# Varying a nanobody against a YolD-like protein

The target is a YolD-like protein from *Paenibacillus larvae*, and the sequence used here may be just one domain of it. The binding site lies mainly on its strands, with loops and a little helix alongside, and mixes hydrophobic side chains with charged ones.

Target sequence: MDKNKDQTDHFFESTALTPELTKQILDKLQFEKLRRKKAIVTLHDQGLMHKAITESYRIHRPITLLIRLQTGETAEITGVVTGINQVLERIRMLHLNGMEWVPKDRIIGIKMELIS

The binder is a nanobody of 120 residues, and the candidates below form a ranked series of its variants. None of these binders has been made or tested, so both the structures and the effects on binding are predictions.

Starting nanobody: EVQLVESGGGLVQAGGSLRLSCAASGFTLSGYPTDWYRQAPGKQRVVVASINRLGNTRYSNSVKGRFTISRDNAKNTVYLQMNSLKPEDTAVYYCAALVYEPSGGFYTYWGQGTQVTVSS

Predicted complex (target, then binder):
């Protein structure tokens, strides 16, 4: 009996983005962009970055990805994680300028505010 | 100017093999992940194989052990070697690359697709 055929075909998890939820996230990102932040940490450890990504996905917490470009330059993407594809090793970011998938192997750090 | 062009599809009997090619122009494939998707009639487009910029490969369970993705950096081309083909592999196969655009972030580029038909 072939019980496990295709059971583990890869899928990704994503936030079901209604117009209302999308607006709430974008409003939060706009507010956070304007708010003065007090303590910013930059995470470089793979385990800590994984936890930050997961938390952003679960509770819509804003984070900033530090991305190594093919040119060697660094770019930043600030937003909320709205999708995780564990098999393809990519995360989806909703940010003020749109939504995009980011390969995890391009992420060299994550900036976030310490919450007290 | 970014283009992906698939080739190598066709009609093949069950148990046979095909090799699909995805030739890229306008960017360097080795800097970005490249995927093979397939879409059977009436079904969702699903990923079957992927290769990232580091050369790590991933496969869906339905093709693991039968399909092999590879990249030839000198030819700026990604391949899908499909062995032990089954009628359920019948689909349009698409190549996709996740490419960084400085003005807009990461964007997925798709080829036009190539038909693979596996007869019993």
């Amino acid at each position: 009996m072939d019980k496990n055929k295709d059971q583990t075909d890869h899928f990704f998890e994503s936030t079901a983005l209604t117009p209302e939820l999308t607006k709430q996230i974008l409003d939060k990102l706009q507010f956070e962009k304007l708010r003065r932040k007090k303590a910013i940490v930059t995470l470089h450890d793979q385990g800590l970055m994984h936890k930050a990504i997961t938390e952003s996905y679960r509770i819509h917490r804003p984070i900033t990805l530090l991305i190594r470009l093919q040119t060697g330059e660094t770019a930043e993407i600030t937003g909320v994680v709205t999708g995780i594809n564990q098999v393809l090793e990519r995360i989806r970011m909703l940010h003020l300028n749109g939504m995009e998938w980011v390969p995890k192997d391009r992420i060299i750090g994550i900036k976030m505010e310490l919450i007290s | 100017e970014v283009q992906l062009v698939e080739s190598g599809g066709g009609l093949v009997q069950a148990g046979g093999s095909l090799r699909l090619s995805c030739a890229a122009s306008g960017f360097t494939l080795s800097g970005y992940p490249t995927d093979w998707y397939r879409q059977a009639p009436g079904k969702q487009r699903v990923v079957v194989a992927s290769i990232n910029r580091l050369g790590n490969t991933r496969y869906s369970n339905s093709v693991k052990g039968r399909f092999t993705i590879s990249r030839d950096n000198a030819k700026n081309t990604v391949y899908l070697q499909m062995n032990s083909l089954k009628p359920e592999d019948t689909a349009v196969y698409y190549c996709a690359a996740l490419v960084y655009e400085p003005s807009g972030g990461f964007y997925t580029y798709w080829g036009q697709g190539t038909q693979v038909t596996v007869s019993s």

Residues are numbered sequentially along each chain, without an antibody numbering scheme. Of the nanobody's three binding loops, CDR1 starts out facing target Q70, R90, P103 and R106. CDR2 reaches target V87, E89, R90, D105 and R106, while CDR3 covers target I67, L69 and the strand from E100 to P103. Each candidate is built from, and compared with, the parent sequence, meaning the best design up to that point.

## L54->Y

What does a tyrosine do at binder position 54? L54->Y is expected to give a weaker binder, so leucine stays. This CDR2 residue only grazes target D105, and with tyrosine there the nanobody cannot be placed reliably on the target. So marginal a contact does not explain the loss.

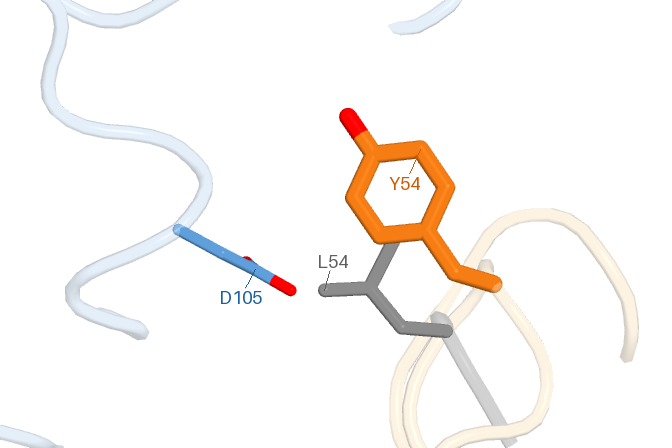
L54->Y beside target D105, with the old side chain in gray, the new one in orange and the target in blue. Only one of the repeated predictions is pictured each time, with dashes for its possible hydrogen bonds; the text counts only contacts that most of the models share.

## P33->E

How does glutamate fare in place of the CDR1 proline? The P33->E candidate is expected to be a much weaker binder and is set aside. Binder P33 rests against target R90 and P103, whereas the variant has no convincing binding arrangement. An acid near an arginine looks attractive on paper, but the compact proline ring may supply a fit that charge cannot replace.

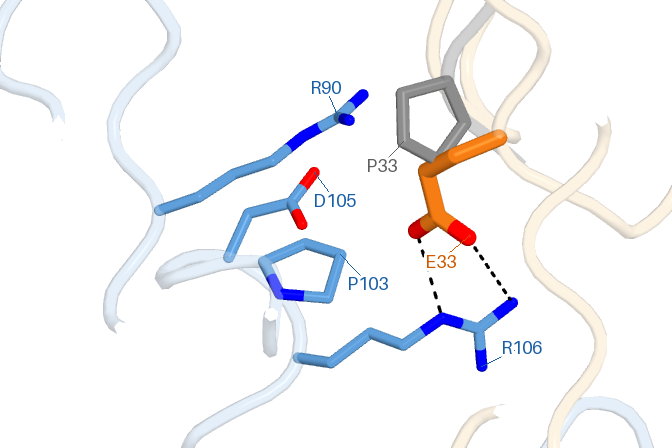
P33->E with target R90, P103, D105 and R106.

## F106->N

What if the phenylalanine in CDR3 becomes asparagine? A much weaker binder is expected from F106->N, and the parent sequence stands. Binder F106 lies against target I67, V102, P103 and R106, with a backbone hydrogen bond to target E100. The variant's position on the target is uncertain. A small polar amide probably cannot cover this largely hydrophobic patch as a ring does.

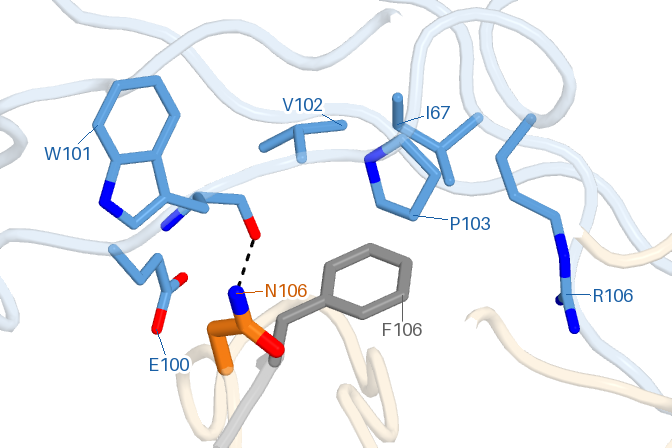
F106->N among target I67, E100, V102, P103 and R106.

## G105->K

What happens when the neighboring glycine becomes lysine? G105->K is expected to make a stronger binder, and this candidate becomes the parent sequence. Binder G105 hardly reaches target E100, while K105 settles against it. Added contact and a positive charge near an acid could both help, although no salt bridge is seen. The nanobody also shifts on the target, so the gain may not be purely local.

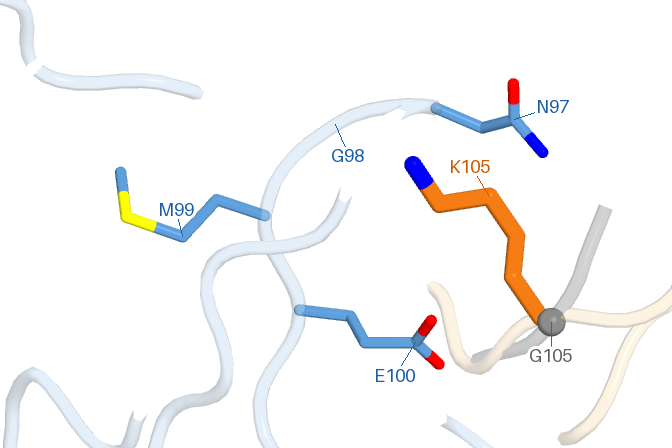
G105->K beside target N97, G98, M99 and E100.

## Y100->F and T108->E

How do these two CDR3 mutations act together? With Y100->F and T108->E, the nanobody is expected to be a weaker binder, and neither is kept. Binder Y100 touches target L69, and F100, which lacks the hydroxyl, touches target I67 as well. Binder position 108 makes no lasting contact as either threonine or glutamate, while binder S60 gains one with target D9. These added contacts do not account for the decline, and neither mutation can be blamed alone.

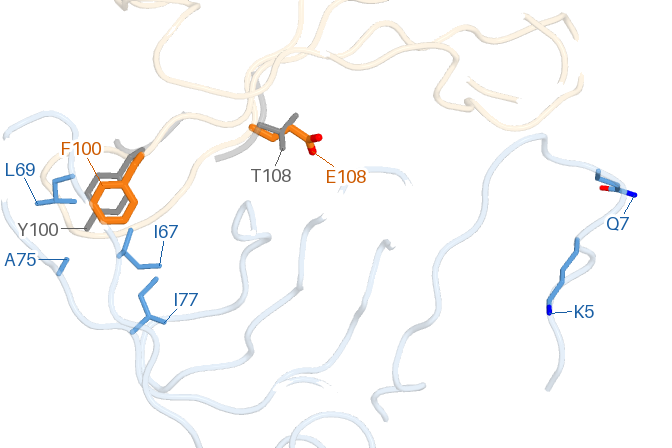
Y100->F and T108->E with target K5, Q7, I67 and L69.

## D35->E

Does the length of the acid at binder position 35 matter? D35->E is expected to produce a much weaker binder, so aspartate remains. Binder D35, in CDR1, forms a salt bridge with target R90. Glutamate carries the same charge and just one more methylene group, yet no dependable complex emerges. This suggests that the acid must sit at a particular distance and angle from the arginine.

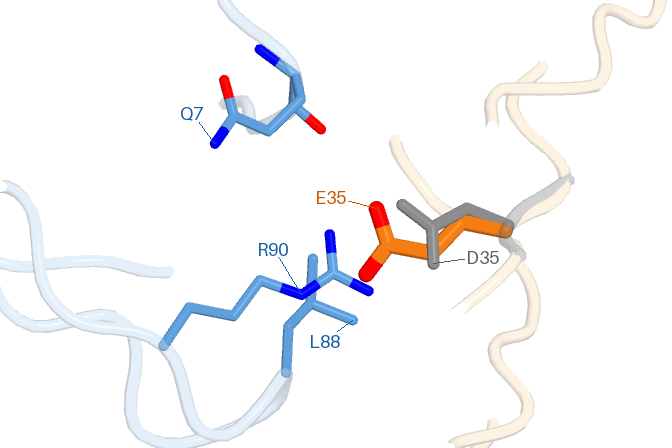
D35->E laid onto the parent sequence's pose, with target Q7, L88 and R90.

## L98->R

What does arginine do in place of the CDR3 leucine? The expectation for L98->R is a much weaker binder, and it is dropped. In the parent sequence, binder L98 nestles against target W101 and P103. The variant has no well-defined placement. A long, charged side chain probably suits these nonpolar rings poorly, especially with target R90 nearby.

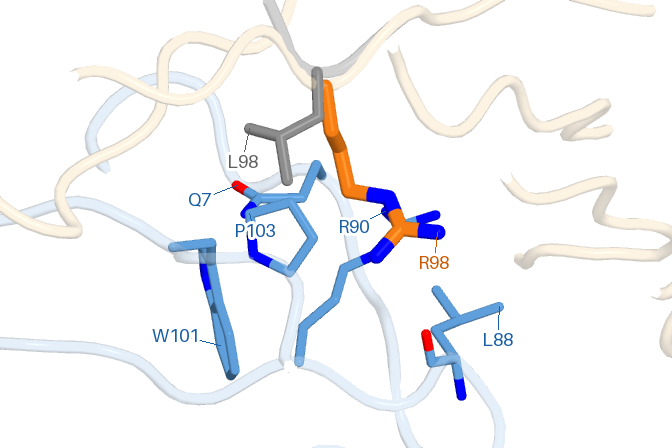
L98->R laid onto the parent sequence's pose, with target R90, W101 and P103.

## L98->T

And what about a smaller residue at the same position? L98->T is also expected to be a much weaker binder, leaving leucine in place. Again the nanobody cannot be positioned with confidence. Threonine is shorter and more polar, and may fail to cover target W101 and P103. Together with the arginine result, this points to a need for leucine's size and hydrophobic character.

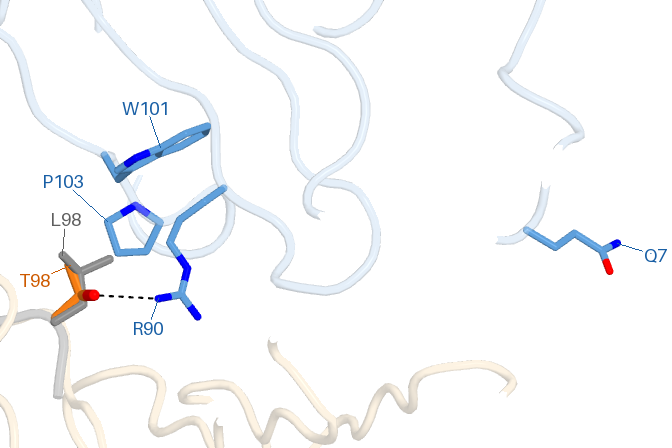
L98->T with target Q7, R90, W101 and P103.

## R53->H

How does histidine compare with arginine at binder position 53? With R53->H, a much weaker binder is expected, and the mutation is not kept. Binder R53, in CDR2, makes a salt bridge with target D105 and a hydrogen bond to its backbone. It also lies against target D105 and R106, despite sharing the latter's charge. The variant yields no trustworthy arrangement, plausibly because histidine is shorter and mostly uncharged.

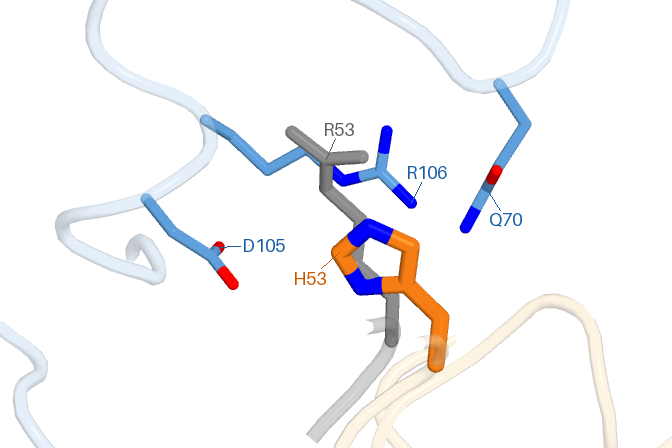
R53->H with target Q70, D105 and R106.

## T108->K

What follows from a positive charge at binder position 108? T108->K is expected to be a weaker binder, so threonine stays. The threonine has no consistent contact with the target, while lysine brings its charge close to target R90. Repulsion may contribute here, although it cannot explain the earlier decline with glutamate, which came paired with another mutation.

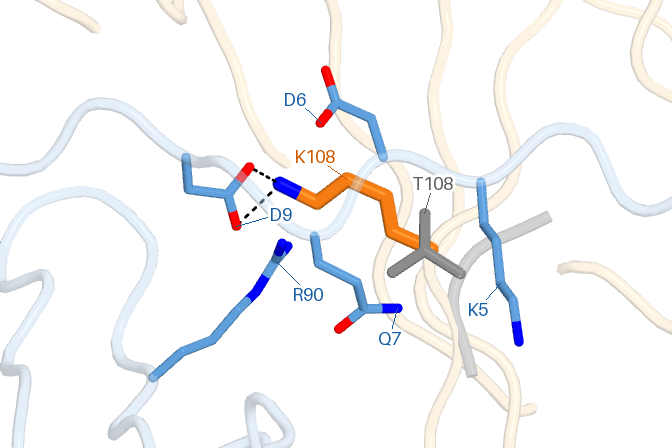
T108->K with target K5, D6, Q7, D9 and R90.

## P33->Y

How does an aromatic ring fare at binder position 33? P33->Y is expected to give a much weaker binder, and the parent sequence is unchanged. Proline sits against target R90 and P103, but the tyrosine variant finds no clear way to sit on the target. As with glutamate, a larger side chain and the loss of proline's backbone constraint may spoil a close fit.

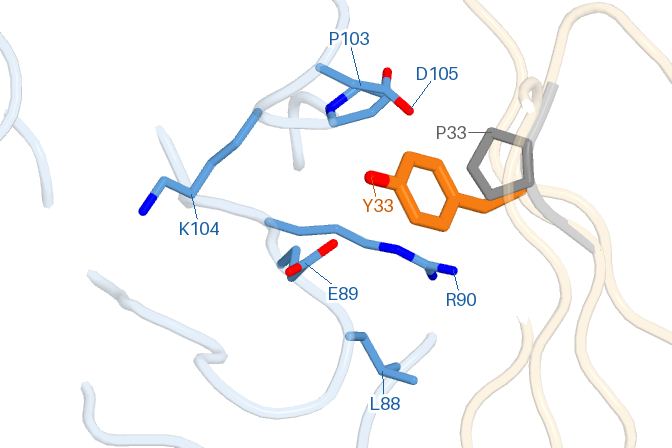
P33->Y laid onto the parent sequence's pose, with target E89, R90, P103 and D105.

## F106->W

What if the ring at binder position 106 grows? The F106->W candidate is expected to be a stronger binder and takes over as the parent sequence. Just before this mutation, binder F106 contacts target I67, V102 and P103. Tryptophan keeps those contacts and the backbone hydrogen bond to target E100, and it also presses against target E100 and R106. Set beside the asparagine result, this suggests that the patch rewards a broad aromatic surface.

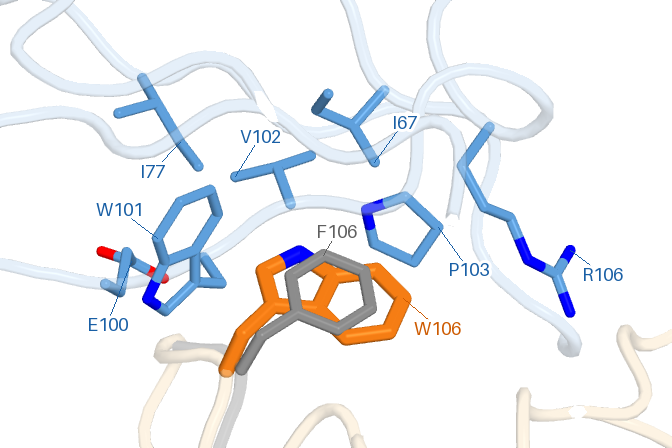
F106->W among target I67, E100, V102, P103 and R106.

## L29->V and G31->W

What comes of changing two CDR1 residues at once? Together, L29->V and G31->W are expected to make a stronger binder, and both enter the parent sequence. Binder position 29 has no persistent target contact before or after. Binder W31 retains glycine's backbone hydrogen bond to target R106 and adds packing against target Q70, which binder Y32 gives up. The tryptophan is a plausible source of the gain, but the paired mutations cannot be credited separately.

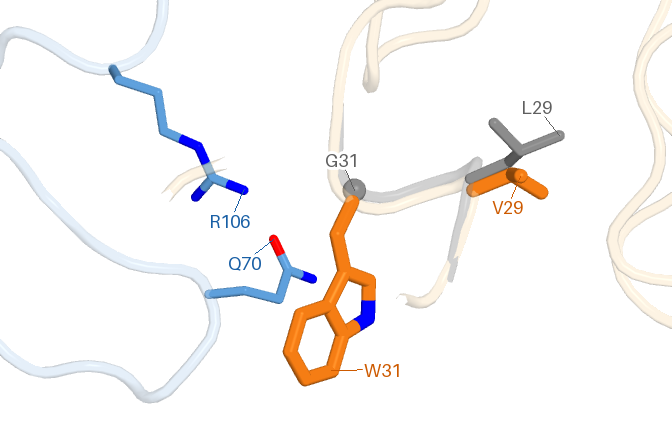
G31->W and L29->V with target Q70 and R106.

## S50->N and L98->H

How does the nanobody respond to asparagine in CDR2 with histidine in CDR3? The candidate carrying S50->N and L98->H is expected to be a much weaker binder, and both mutations are left behind. Binder S50 hydrogen-bonds to target R90, and binder L98 now touches target R90, W101 and P103. No reliable complex is obtained for the variant. Either change could disturb the fit around target R90, and their shares are unknown.

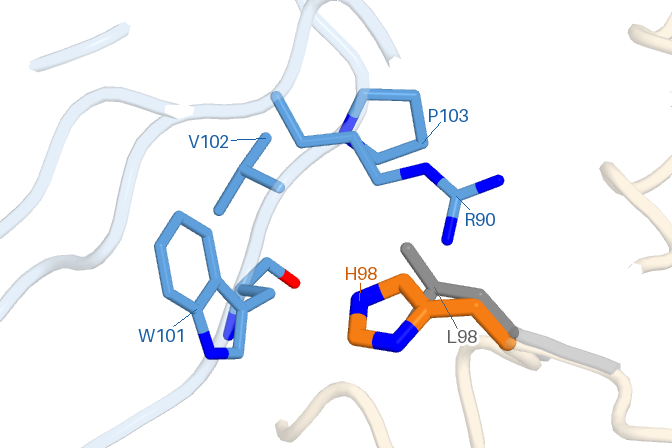
L98->H laid onto the parent sequence's pose, with target R90, W101, V102 and P103.

## R53->Y and L98->N

What about tyrosine at binder position 53 with asparagine at 98? A much weaker binder is expected from R53->Y and L98->N, so the parent sequence stands. The variant's placement is unresolved. Tyrosine cannot form arginine's salt bridge with target D105, and asparagine offers less nonpolar surface to target W101 and P103. Both explanations agree with the single mutations at these positions, though this pair isolates neither.

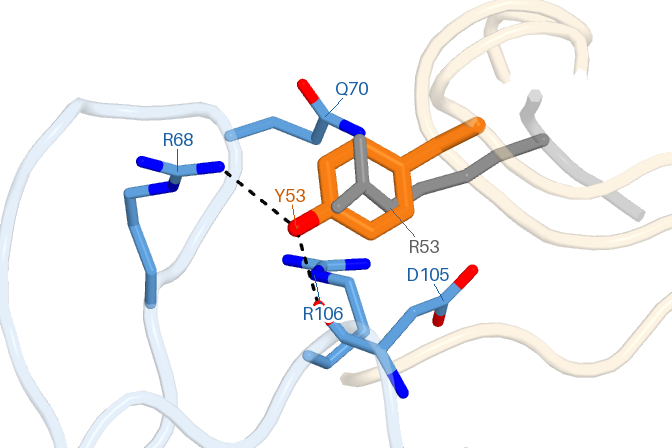
R53->Y with target R68, Q70, D105 and R106.

## R58->Q

What does removing the charge at binder position 58 do? R58->Q is expected to bind about as well as the parent sequence, which is retained. Binder R58, in CDR2, leans on target V87 and forms a salt bridge with target E89. Glutamine keeps the first contact and loses the second. That bridge apparently adds little, perhaps because water solvates the separated charges about as well.

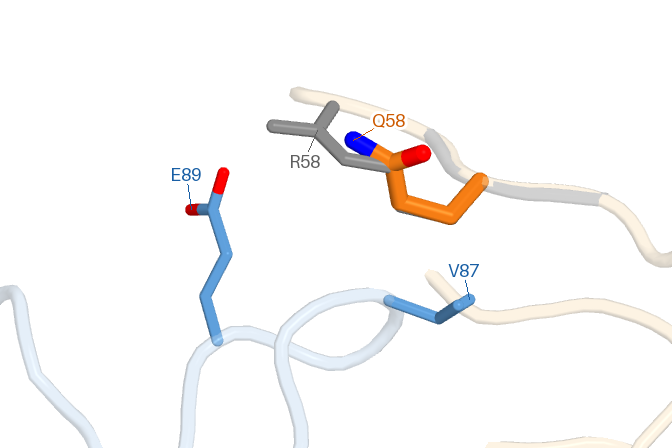
R58->Q with target V87 and E89, the parent nanobody laid onto the new pose.

## R53->W

How does tryptophan fare at binder position 53? R53->W is expected to be a much weaker binder and is not carried forward. Tryptophan hydrogen-bonds to target D105 and rests against target R106, but arginine's salt bridge and packing with D105 are gone. Binder W106 also loses its packing against target E100. As with histidine and tyrosine, a ring seems a poor substitute for a long, positively charged side chain.

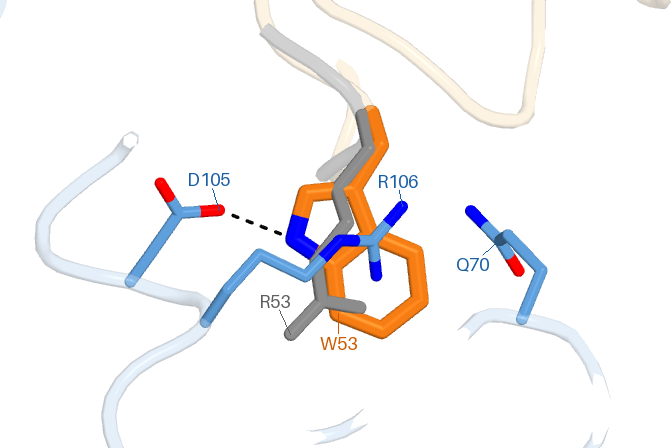
R53->W with target Q70, D105 and R106.

## P33->Y in the updated parent sequence

What does P33->Y do now that the binder carries V29, W31 and W106? It is again expected to give a much weaker binder, and proline stays. This time the nanobody can be placed, in a shifted position. Binder Y33 lies against target P103 and D105 and hydrogen-bonds to target D105 and R106. However, proline's contact with target R90 disappears, as do the hydrogen bond from binder S50 to R90 and the packing of binder L98 against target W101. The new bonds seem to come at the cost of a better overall fit.

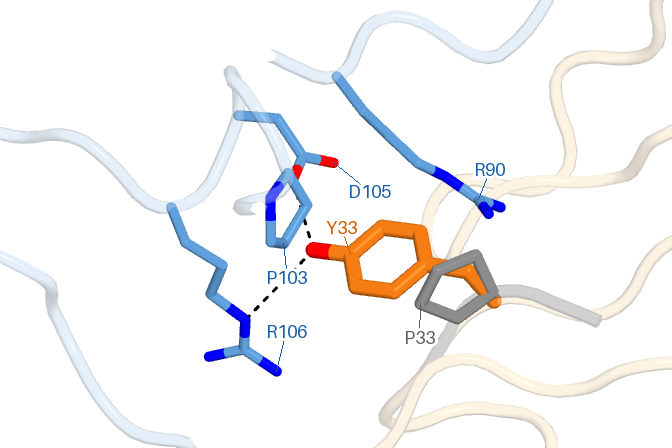
P33->Y with target R90, P103, D105 and R106.

## The resulting design

The best design in the series combines L29->V, G31->W, G105->K and F106->W. It is expected to be a much stronger binder than the starting nanobody, and its interface is predicted with moderate confidence.

Final sequence: EVQLVESGGGLVQAGGSLRLSCAASGFTVSWYPTDWYRQAPGKQRVVVASINRLGNTRYSNSVKGRFTISRDNAKNTVYLQMNSLKPEDTAVYYCAALVYEPSGKWYTYWGQGTQVTVSS

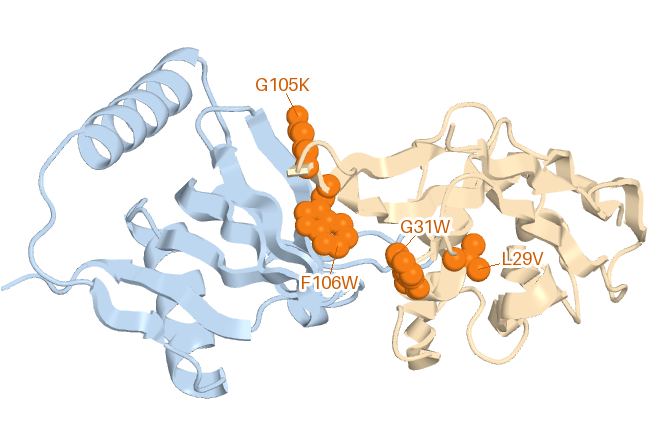
The final complex, with the target in pale blue, the binder in pale orange and the side chains that differ from the start as orange spheres.

## What this target wants from a binder

The predictions favor a close fit around target R90, W101 and P103, supplied by a compact proline at binder position 33, a short acid at 35 and a hydrophobic leucine at 98. Binder S50 adds a hydrogen bond, though its own importance is not isolated. The predictions also favor arginine at binder position 53, paired with target D105, whereas position 58 tolerates neutral glutamine.

In CDR3, the preferred residues are lysine at 105, against target E100, and a large aromatic at 106, over target V102 and P103. In CDR1, tryptophan at 31, beside target Q70, is favored in combination with valine at 29.

The predictions argue against larger residues at binder position 33, a longer acid at 35, rings at 53, tyrosine at 54, polar or charged residues at 98, a small polar residue at 106 and lysine at 108. Overall, they favor adding contact surface while preserving the fit around target R90 and the salt bridge to target D105.